# Shaping a minibinder around a loop phenylalanine

A phenylalanine on a surface loop marks this site on a thiamine-binding protein domain-containing protein from the Terrabacteria group. Our binder is a helical minibinder of 88 residues. All structures and binding outcomes here are computed, not measured.

Target sequence: MGLLSRPQTGGLRGNRTVVNTCRVEFVIEPFSDGQPGAHVLAGISAIEAQGLMVAMGPFGSVVEGPTEAVSDAISSMVKSAMADGANRVLVEVTTAP

Starting binder: SLLEELLELVDELAGYYPPDFIETIKEMARELASRDLEMLREMVEEFREYREIVRAGDEERIAEGRRALRDEMREKYEEFQRALAAEQ

Structure prediction before any mutation:
């Protein structure tokens, strides 16, 4: 993939500034008993407001998409979560499968 | 039994994790009790280690261990799910 030798997609697909995608796993602390706390919901809502889908799971939350869009969404998520009481946000960014 | 011990450890540590993590671990443990006792034993060992970290009271180590245990359980969960899929 990475370097464009013989990509199936056509010539404009080599637009290097836009093509890549990423996967972000994130956790917003503190954890709450029972339901997600306000800080968690604020962070997730900030991502969803950017048009991305968050998959909440037992091991953390995941968002995937174009790297620029996901990066912007993560910035908004951190700001919103911290404003509503998060004391730690963990983010792991990897290449999408 | 290993299952009883794991369920007790998970309950003791439940305040450090979201409820759906706790539920998922318990469901997996119940299935593993008849499918893969070695993985169940590994889970018990990992939860015992984290309990000791929590009891020591070092907040930074508690936070690091919480993430590490979550990551280990995700790996075990994914392996368990692959084994179930192979039975289909």
């Amino acid at each position: 993939m990475g370097l464009l030798s013989r990509p199936q997609t056509g010539g404009l697909r080599g637009n290097r500034t836009v093509v890549n995608t990423c996967r972000v796993e994130f956790v917003i602390e503190p954890f709450s008993d029972g339901q997600p706390g306000a800080h968690v919901l604020a962070g997730i809502s900030a991502i969803e407001a950017q048009g991305l889908m968050v998959a909440m799971g037992p091991f953390g939350s995941v968002v995937e998409g174009p790297t620029e869009a996901v990066s912007d969404a993560i910035s908004s998520m951190v700001k919103s979560a911290m404003a509503d009481g998060a004391n730690r946000v963990l983010v792991e960014v990897t290449t999408a499968p | 039994s290993l299952l009883e011990e794991l369920l007790e450890l998970v309950d003791e540590l439940a305040g450090y994790y979201p409820p759906d993590f706790i539920e998922t671990i318990k469901e997996m443990a119940r299935e593993l009790a008849s499918r893969d006792l070695e993985m169940l034993r590994e889970m018990v060992e990992e939860f015992r280690e984290y309990r000791e970290i929590v009891r020591a009271g070092d907040e930074e180590r508690i936070a690091e261990g919480r993430r590490a245990l979550r990551d280990e359980m995700r790996e075990k969960y994914e392996e368990f799910q692959r084994a179930l899929a192979a039975e289909q």

The phenylalanine is target Phe59, initially surrounded by binder Phe21, Thr24, Ile25, Arg70, Arg74 and Tyr77. Binder Arg66 and Arg74 form salt bridges with target Glu29 and Glu25, respectively. Each step mutates the incumbent, the best design so far. Residues belong to the binder unless identified as the target's.

## Step 1: Ile25Leu and Arg66Val

Problem: How do Ile25Leu and Arg66Val affect binding strength?

Solution: Predicted strength decreases, so the starting design stays. Ile25 rests against target Phe59, while Arg66 contacts target Glu29 and Phe31. Valine cannot form a salt bridge, which may explain the drop, but the variant has no reliable pose and either mutation could be responsible.

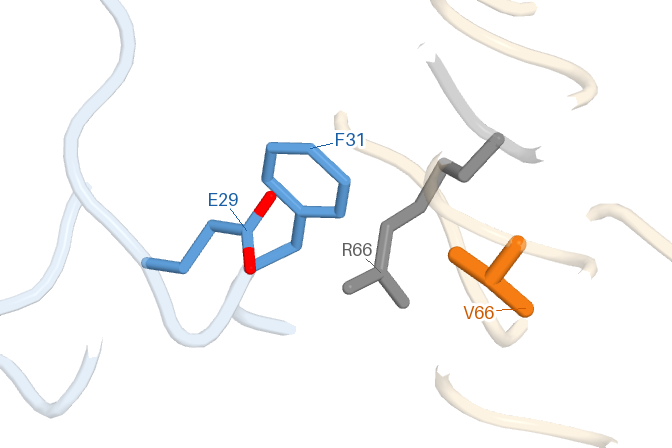
Arg66Val is shown with the old side chain gray, the new one orange, and target Glu29 and Phe31 blue. Here and below, any dashes link polar atoms that lie close in one sampled model; only those that persist from model to model count as bonds in the text.

## Step 2: Pro18Ile, Arg66His and Arg70Ile

Problem: Do Pro18Ile, Arg66His and Arg70Ile make the binder stickier?

Solution: No, it is modelled as less sticky, and we discard them. Pro18 and Arg66 lie against target Phe31, and Arg70 against target Phe59. The new contacts are uncertain, though a mostly neutral histidine probably pairs poorly with target Glu29.

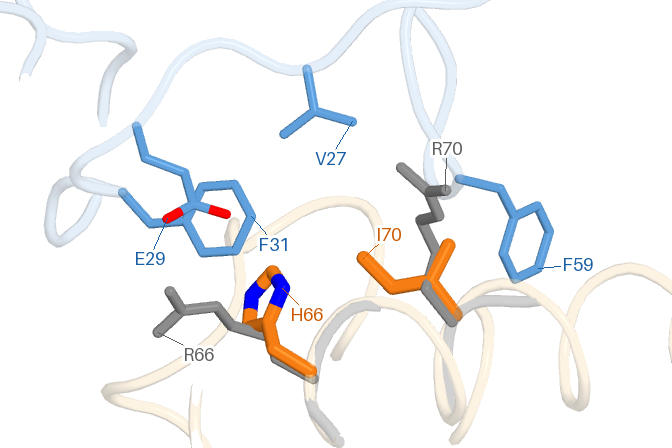
Arg70Ile and Arg66His are overlaid on the incumbent's pose near target Glu29, Phe31 and Phe59.

## Step 3: Asp20Glu and Arg70Trp

Problem: Does the variant with Asp20Glu and Arg70Trp enhance binding?

Solution: No, predicted binding is essentially unaltered, and the incumbent stays. Trp70 keeps target Phe59 and adds target Val27 and Phe31, while Arg74 gains a salt bridge to target Glu92. However, positions 20 and 21 loosen their contact with target Pro58, so gains and losses may cancel.

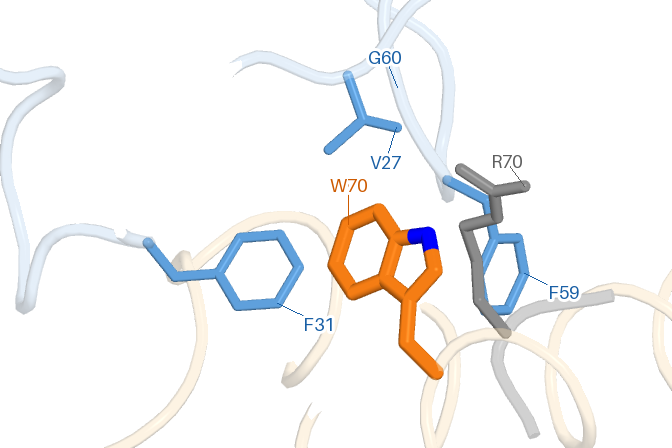
Arg70Trp appears with target Val27, Phe31 and Phe59.

## Step 4: Pro18Met and Met73Leu

Problem: What do Pro18Met and Met73Leu do to binding strength?

Solution: Computed strength decreases, and neither is kept. Pro18 meets target Phe31 from a loop, whereas Met73 in helix 4 only grazes target Phe59. Removing proline may loosen that loop, although the variant cannot be placed with confidence.

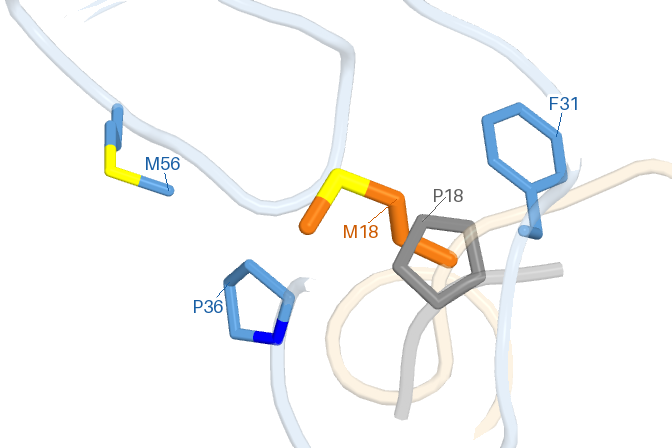
Pro18Met appears with target Phe31, Pro36 and Met56.

## Step 5: Pro18Met and Tyr77Ile

Problem: Do Pro18Met and Tyr77Ile make the binder stickier?

Solution: No, it is predicted to be less sticky, so the incumbent stands. The proline beside target Phe31 goes again, along with an aromatic ring against target Phe59. Either loss could matter, and no dependable pose separates them.

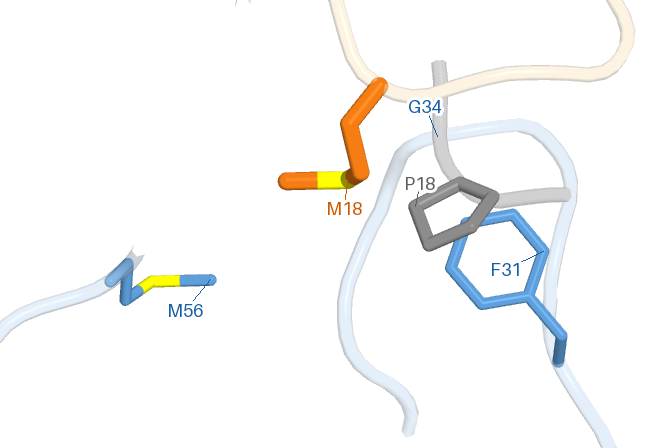
Pro18Met is drawn with target Phe31, Gly34 and Met56.

## Step 6: Ala63Gly and Arg74Tyr

Problem: Does combining Ala63Gly with Arg74Tyr enhance binding?

Solution: No, it reduces predicted binding and is dropped. Ala63 only brushes target Arg88, but Arg74 pairs with target Glu25 and leans on target Phe59. The new pose is unresolved. Plausibly, tyrosine removes a useful charge or glycine destabilizes helix 4.

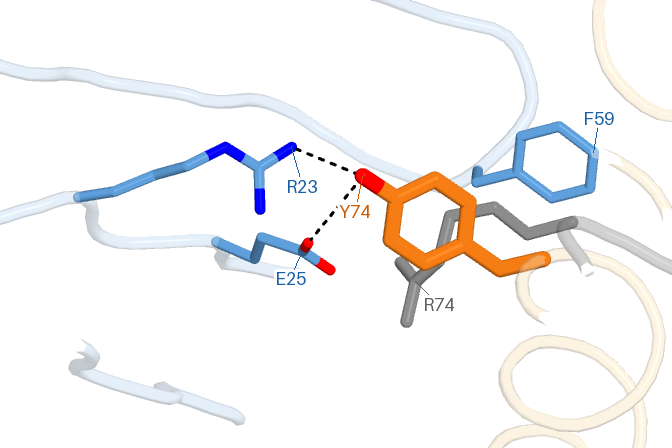
Arg74Tyr appears with target Arg23, Glu25 and Phe59.

## Step 7: Gly15Lys and Ala63Glu

Problem: What is the impact of Gly15Lys and Ala63Glu on binding strength?

Solution: Modelled strength is roughly unaffected, and we keep the incumbent. Gly15 and Ala63 make only glancing contact with target Asp33 and Arg88, respectively. Both new charges look complementary, but without a trustworthy pose, contacts cannot explain the result.

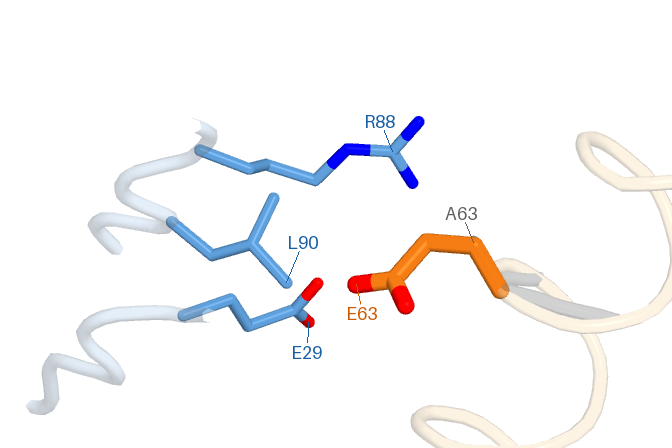
Ala63Glu is overlaid on the incumbent's pose near target Glu29, Arg88 and Leu90.

## Step 8: Arg74Lys and Glu78Arg

Problem: Do Arg74Lys and Glu78Arg make the binder stickier?

Solution: Yes, it is predicted to be stickier and becomes the incumbent. Lys74 retains target Glu25 and Phe59 and adds a salt bridge to target Glu92. Arg78 also pairs with that glutamate, whereas Glu78 has no steady partner. Meanwhile, the bridge to target Glu29 passes from Arg66 to Arg67. A more positive helix 4 probably suits these acidic strands, though neither mutation is tested alone.

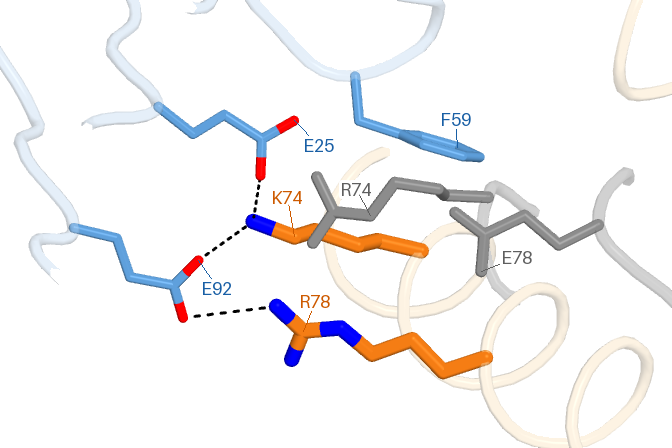
Arg74Lys and Glu78Arg appear with target Glu25, Phe59 and Glu92.

## Step 9: Arg67Lys, Tyr77Val and Arg78Tyr

Problem: Does the variant with Arg67Lys, Tyr77Val and Arg78Tyr enhance binding?

Solution: No, it greatly reduces computed binding and is set aside. In the incumbent, these residues engage target Glu29, Phe59 and Glu92, respectively. The variant's placement is unclear, but losing both the ring at 77 and the charge at 78 may be costly.

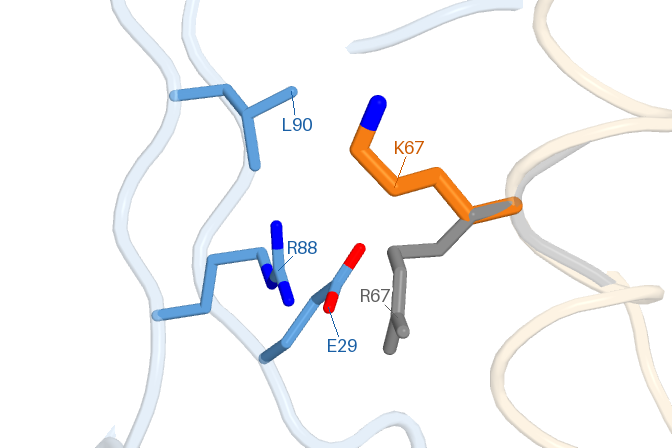
Arg67Lys is overlaid on the incumbent's pose near target Glu29, Arg88 and Leu90.

## Step 10: Thr24Val and Lys74Met

Problem: How does binding strength respond to Thr24Val and Lys74Met?

Solution: Predicted strength falls sharply, so neither is retained. Thr24 sits against target Pro58 and Phe59, and Lys74 bridges target Glu25 and Glu92. No reliable pose emerges, but methionine offers similar length without charge, again suggesting that position 74 needs a cation.

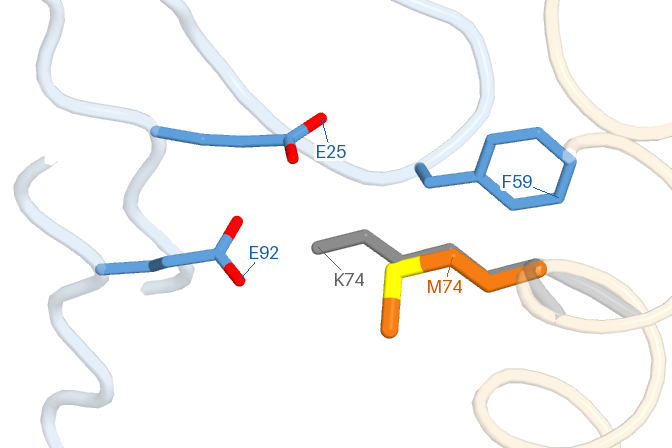
Lys74Met is overlaid on the incumbent's pose near target Glu25, Phe59 and Glu92.

## Step 11: Gly15Arg and Tyr17Gln

Problem: Do Gly15Arg and Tyr17Gln make the binder stickier?

Solution: Yes, it is modelled as far stickier, and both carry forward. Where glycine scarcely reaches target Asp33, Arg15 forms a salt bridge from helix 1. Position 17 trades a faint contact with target Gly34 for one with target Phe31. Arg66 regains its bridge to target Glu29, while Thr24 leaves target Phe59. The new bridge at 15 plausibly contributes, though lysine there, combined with Ala63Glu, brings no gain in step 7.

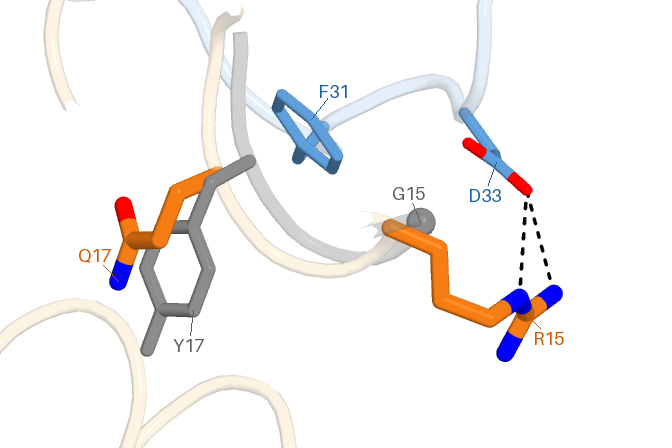
Gly15Arg and Tyr17Gln appear with target Phe31 and Asp33.

## Step 12: Pro18Asn, Asp20Gln and Asp71Phe

Problem: Does combining Pro18Asn, Asp20Gln and Asp71Phe enhance binding?

Solution: Yes, it enhances predicted binding, giving a new incumbent. Position 20 goes from skimming target Pro58 to resting on it, joined by Phe21, and Arg67 gains target Leu90. Asn18 contacts target Phe31 more lightly than proline, so proline is not indispensable. Position 71 has no steady contact before or after. Shedding two negative charges near an acidic target may also help.

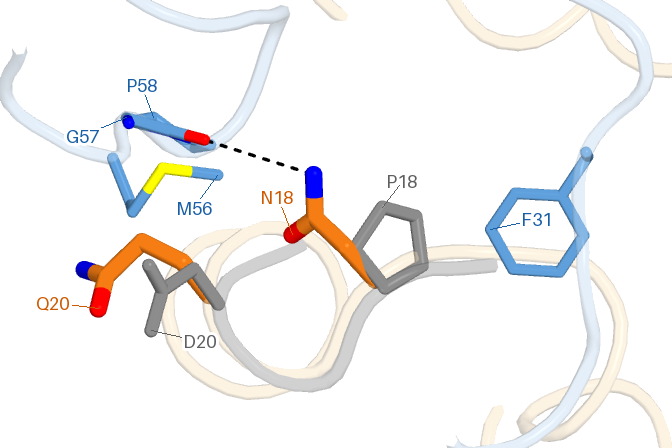
Asp20Gln and Pro18Asn appear with target Phe31, Met56, Gly57 and Pro58.

## Step 13: Lys74Glu and Tyr77Gly

Problem: What happens to binding strength with Lys74Glu and Tyr77Gly?

Solution: Computed strength drops steeply, and the incumbent holds. Both original side chains flank target Phe59. Although the new pose is uncertain, glutamate would likely repel the lysine's partners, target Glu25 and Glu92, and glycine leaves no ring for packing.

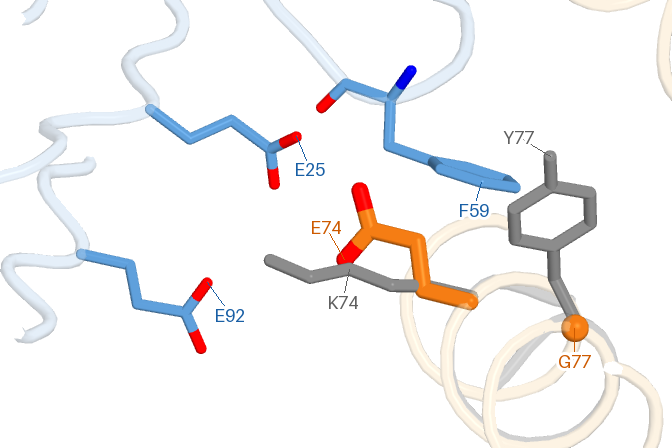
Lys74Glu and Tyr77Gly are overlaid on the incumbent's pose near target Glu25, Phe59 and Glu92.

## Step 14: Arg67Lys and Arg70Lys

Problem: Do Arg67Lys and Arg70Lys make the binder stickier?

Solution: No, it is predicted to be far less sticky, so the arginines stay. Lys67 preserves the salt bridge but loses packing against target Glu29, Arg88 and Leu90. Lys70 keeps target Phe59 but loses target Val27. With charge unchanged, arginine's reach and broad, flat tip probably matter at one or both positions.

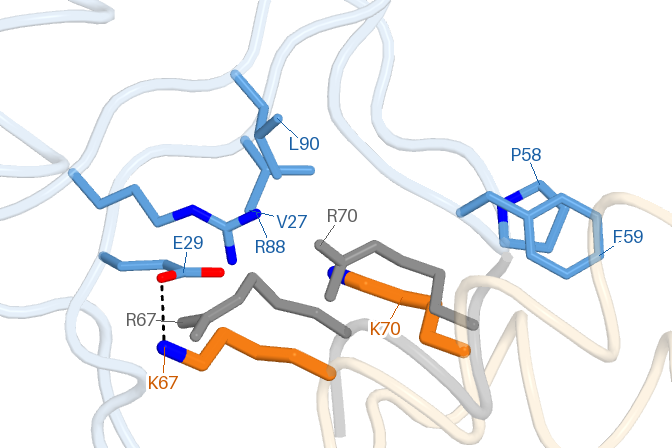
Arg67Lys and Arg70Lys appear with target Val27, Glu29, Phe59, Arg88 and Leu90.

## Step 15: Arg15His, Arg66Phe and Arg67Glu

Problem: Does the variant with Arg15His, Arg66Phe and Arg67Glu enhance binding?

Solution: No, it greatly reduces modelled binding and is discarded. His15 loses the bridge to target Asp33, and Glu67 faces target Glu29 with a like charge. Phe66 preserves packing against target Phe31, by now Arg66's only steady contact. Gln20 gains a hydrogen bond to the backbone of target Met56 and Thr24 regains target Phe59, apparently too little to compensate.

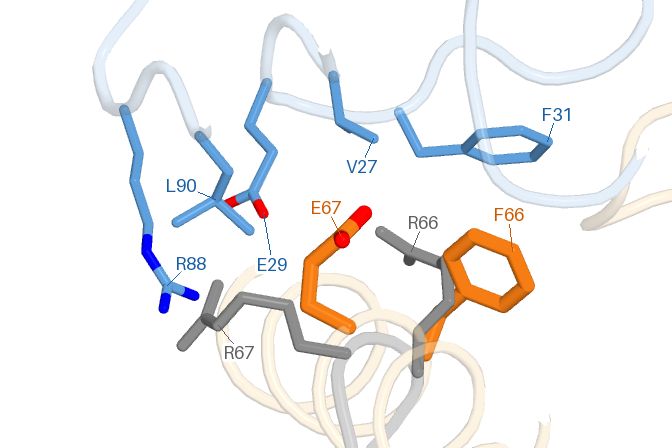
Arg67Glu and Arg66Phe appear with target Glu29, Phe31, Arg88 and Leu90.

## Step 16: Gln17Tyr and Gln20Leu

Problem: How do Gln17Tyr and Gln20Leu change binding strength?

Solution: Predicted strength is about the same, so the incumbent remains. Either residue at 17 merely grazes target Phe31. Leu20 keeps target Pro58 and adds target Gly57, suggesting that either neutral side chain can serve here.

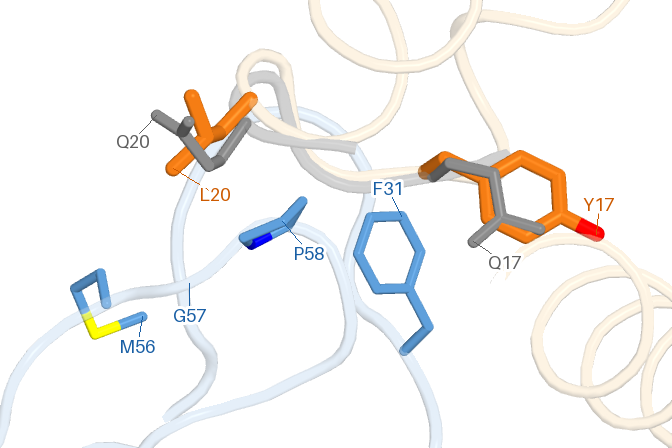
Gln20Leu and Gln17Tyr appear with target Phe31, Gly57 and Pro58.

## What this target wants

The best design comes from step 12 and is predicted to bind far better than the start, with a confidently modelled interface. It carries Gly15Arg, Tyr17Gln, Pro18Asn, Asp20Gln, Asp71Phe, Arg74Lys and Glu78Arg.

Final binder: SLLEELLELVDELARYQNPQFIETIKEMARELASRDLEMLREMVEEFREYREIVRAGDEERIAEGRRALRFEMKEKYREFQRALAAEQ

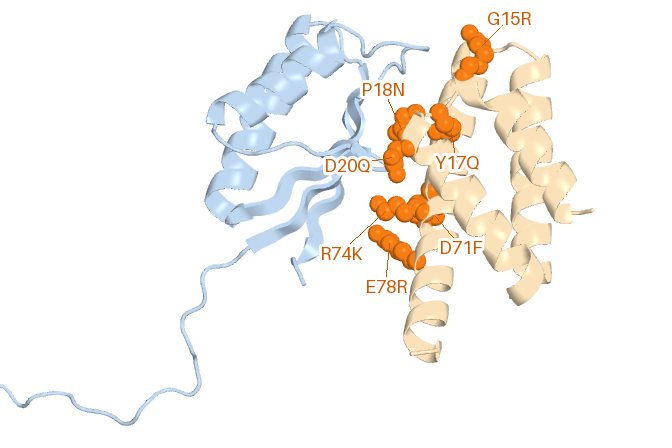
The final complex shows the target in pale blue, the binder in pale orange and the mutated side chains as orange spheres.

The predictions favor enclosing target Phe59 with aromatic Phe21 and Tyr77 and the long side chains of Arg70 and Lys74. Beside it, target Pro58 is covered by Phe21, Thr24 and a neutral glutamine or leucine at 20.

Around this core, they favor positive side chains facing the target's acids: Arg15 for target Asp33, Arg67 for target Glu29, Lys74 for target Glu25 and Glu92, and Arg78 for target Glu92. Arg66 adds packing against target Phe31.

Since every step combines mutations, individual preferences remain inferences. Still, the predictions argue against neutral or acidic residues at 74, an acid at 67, smaller side chains at 77, and swapping both Arg67 and Arg70 for lysine.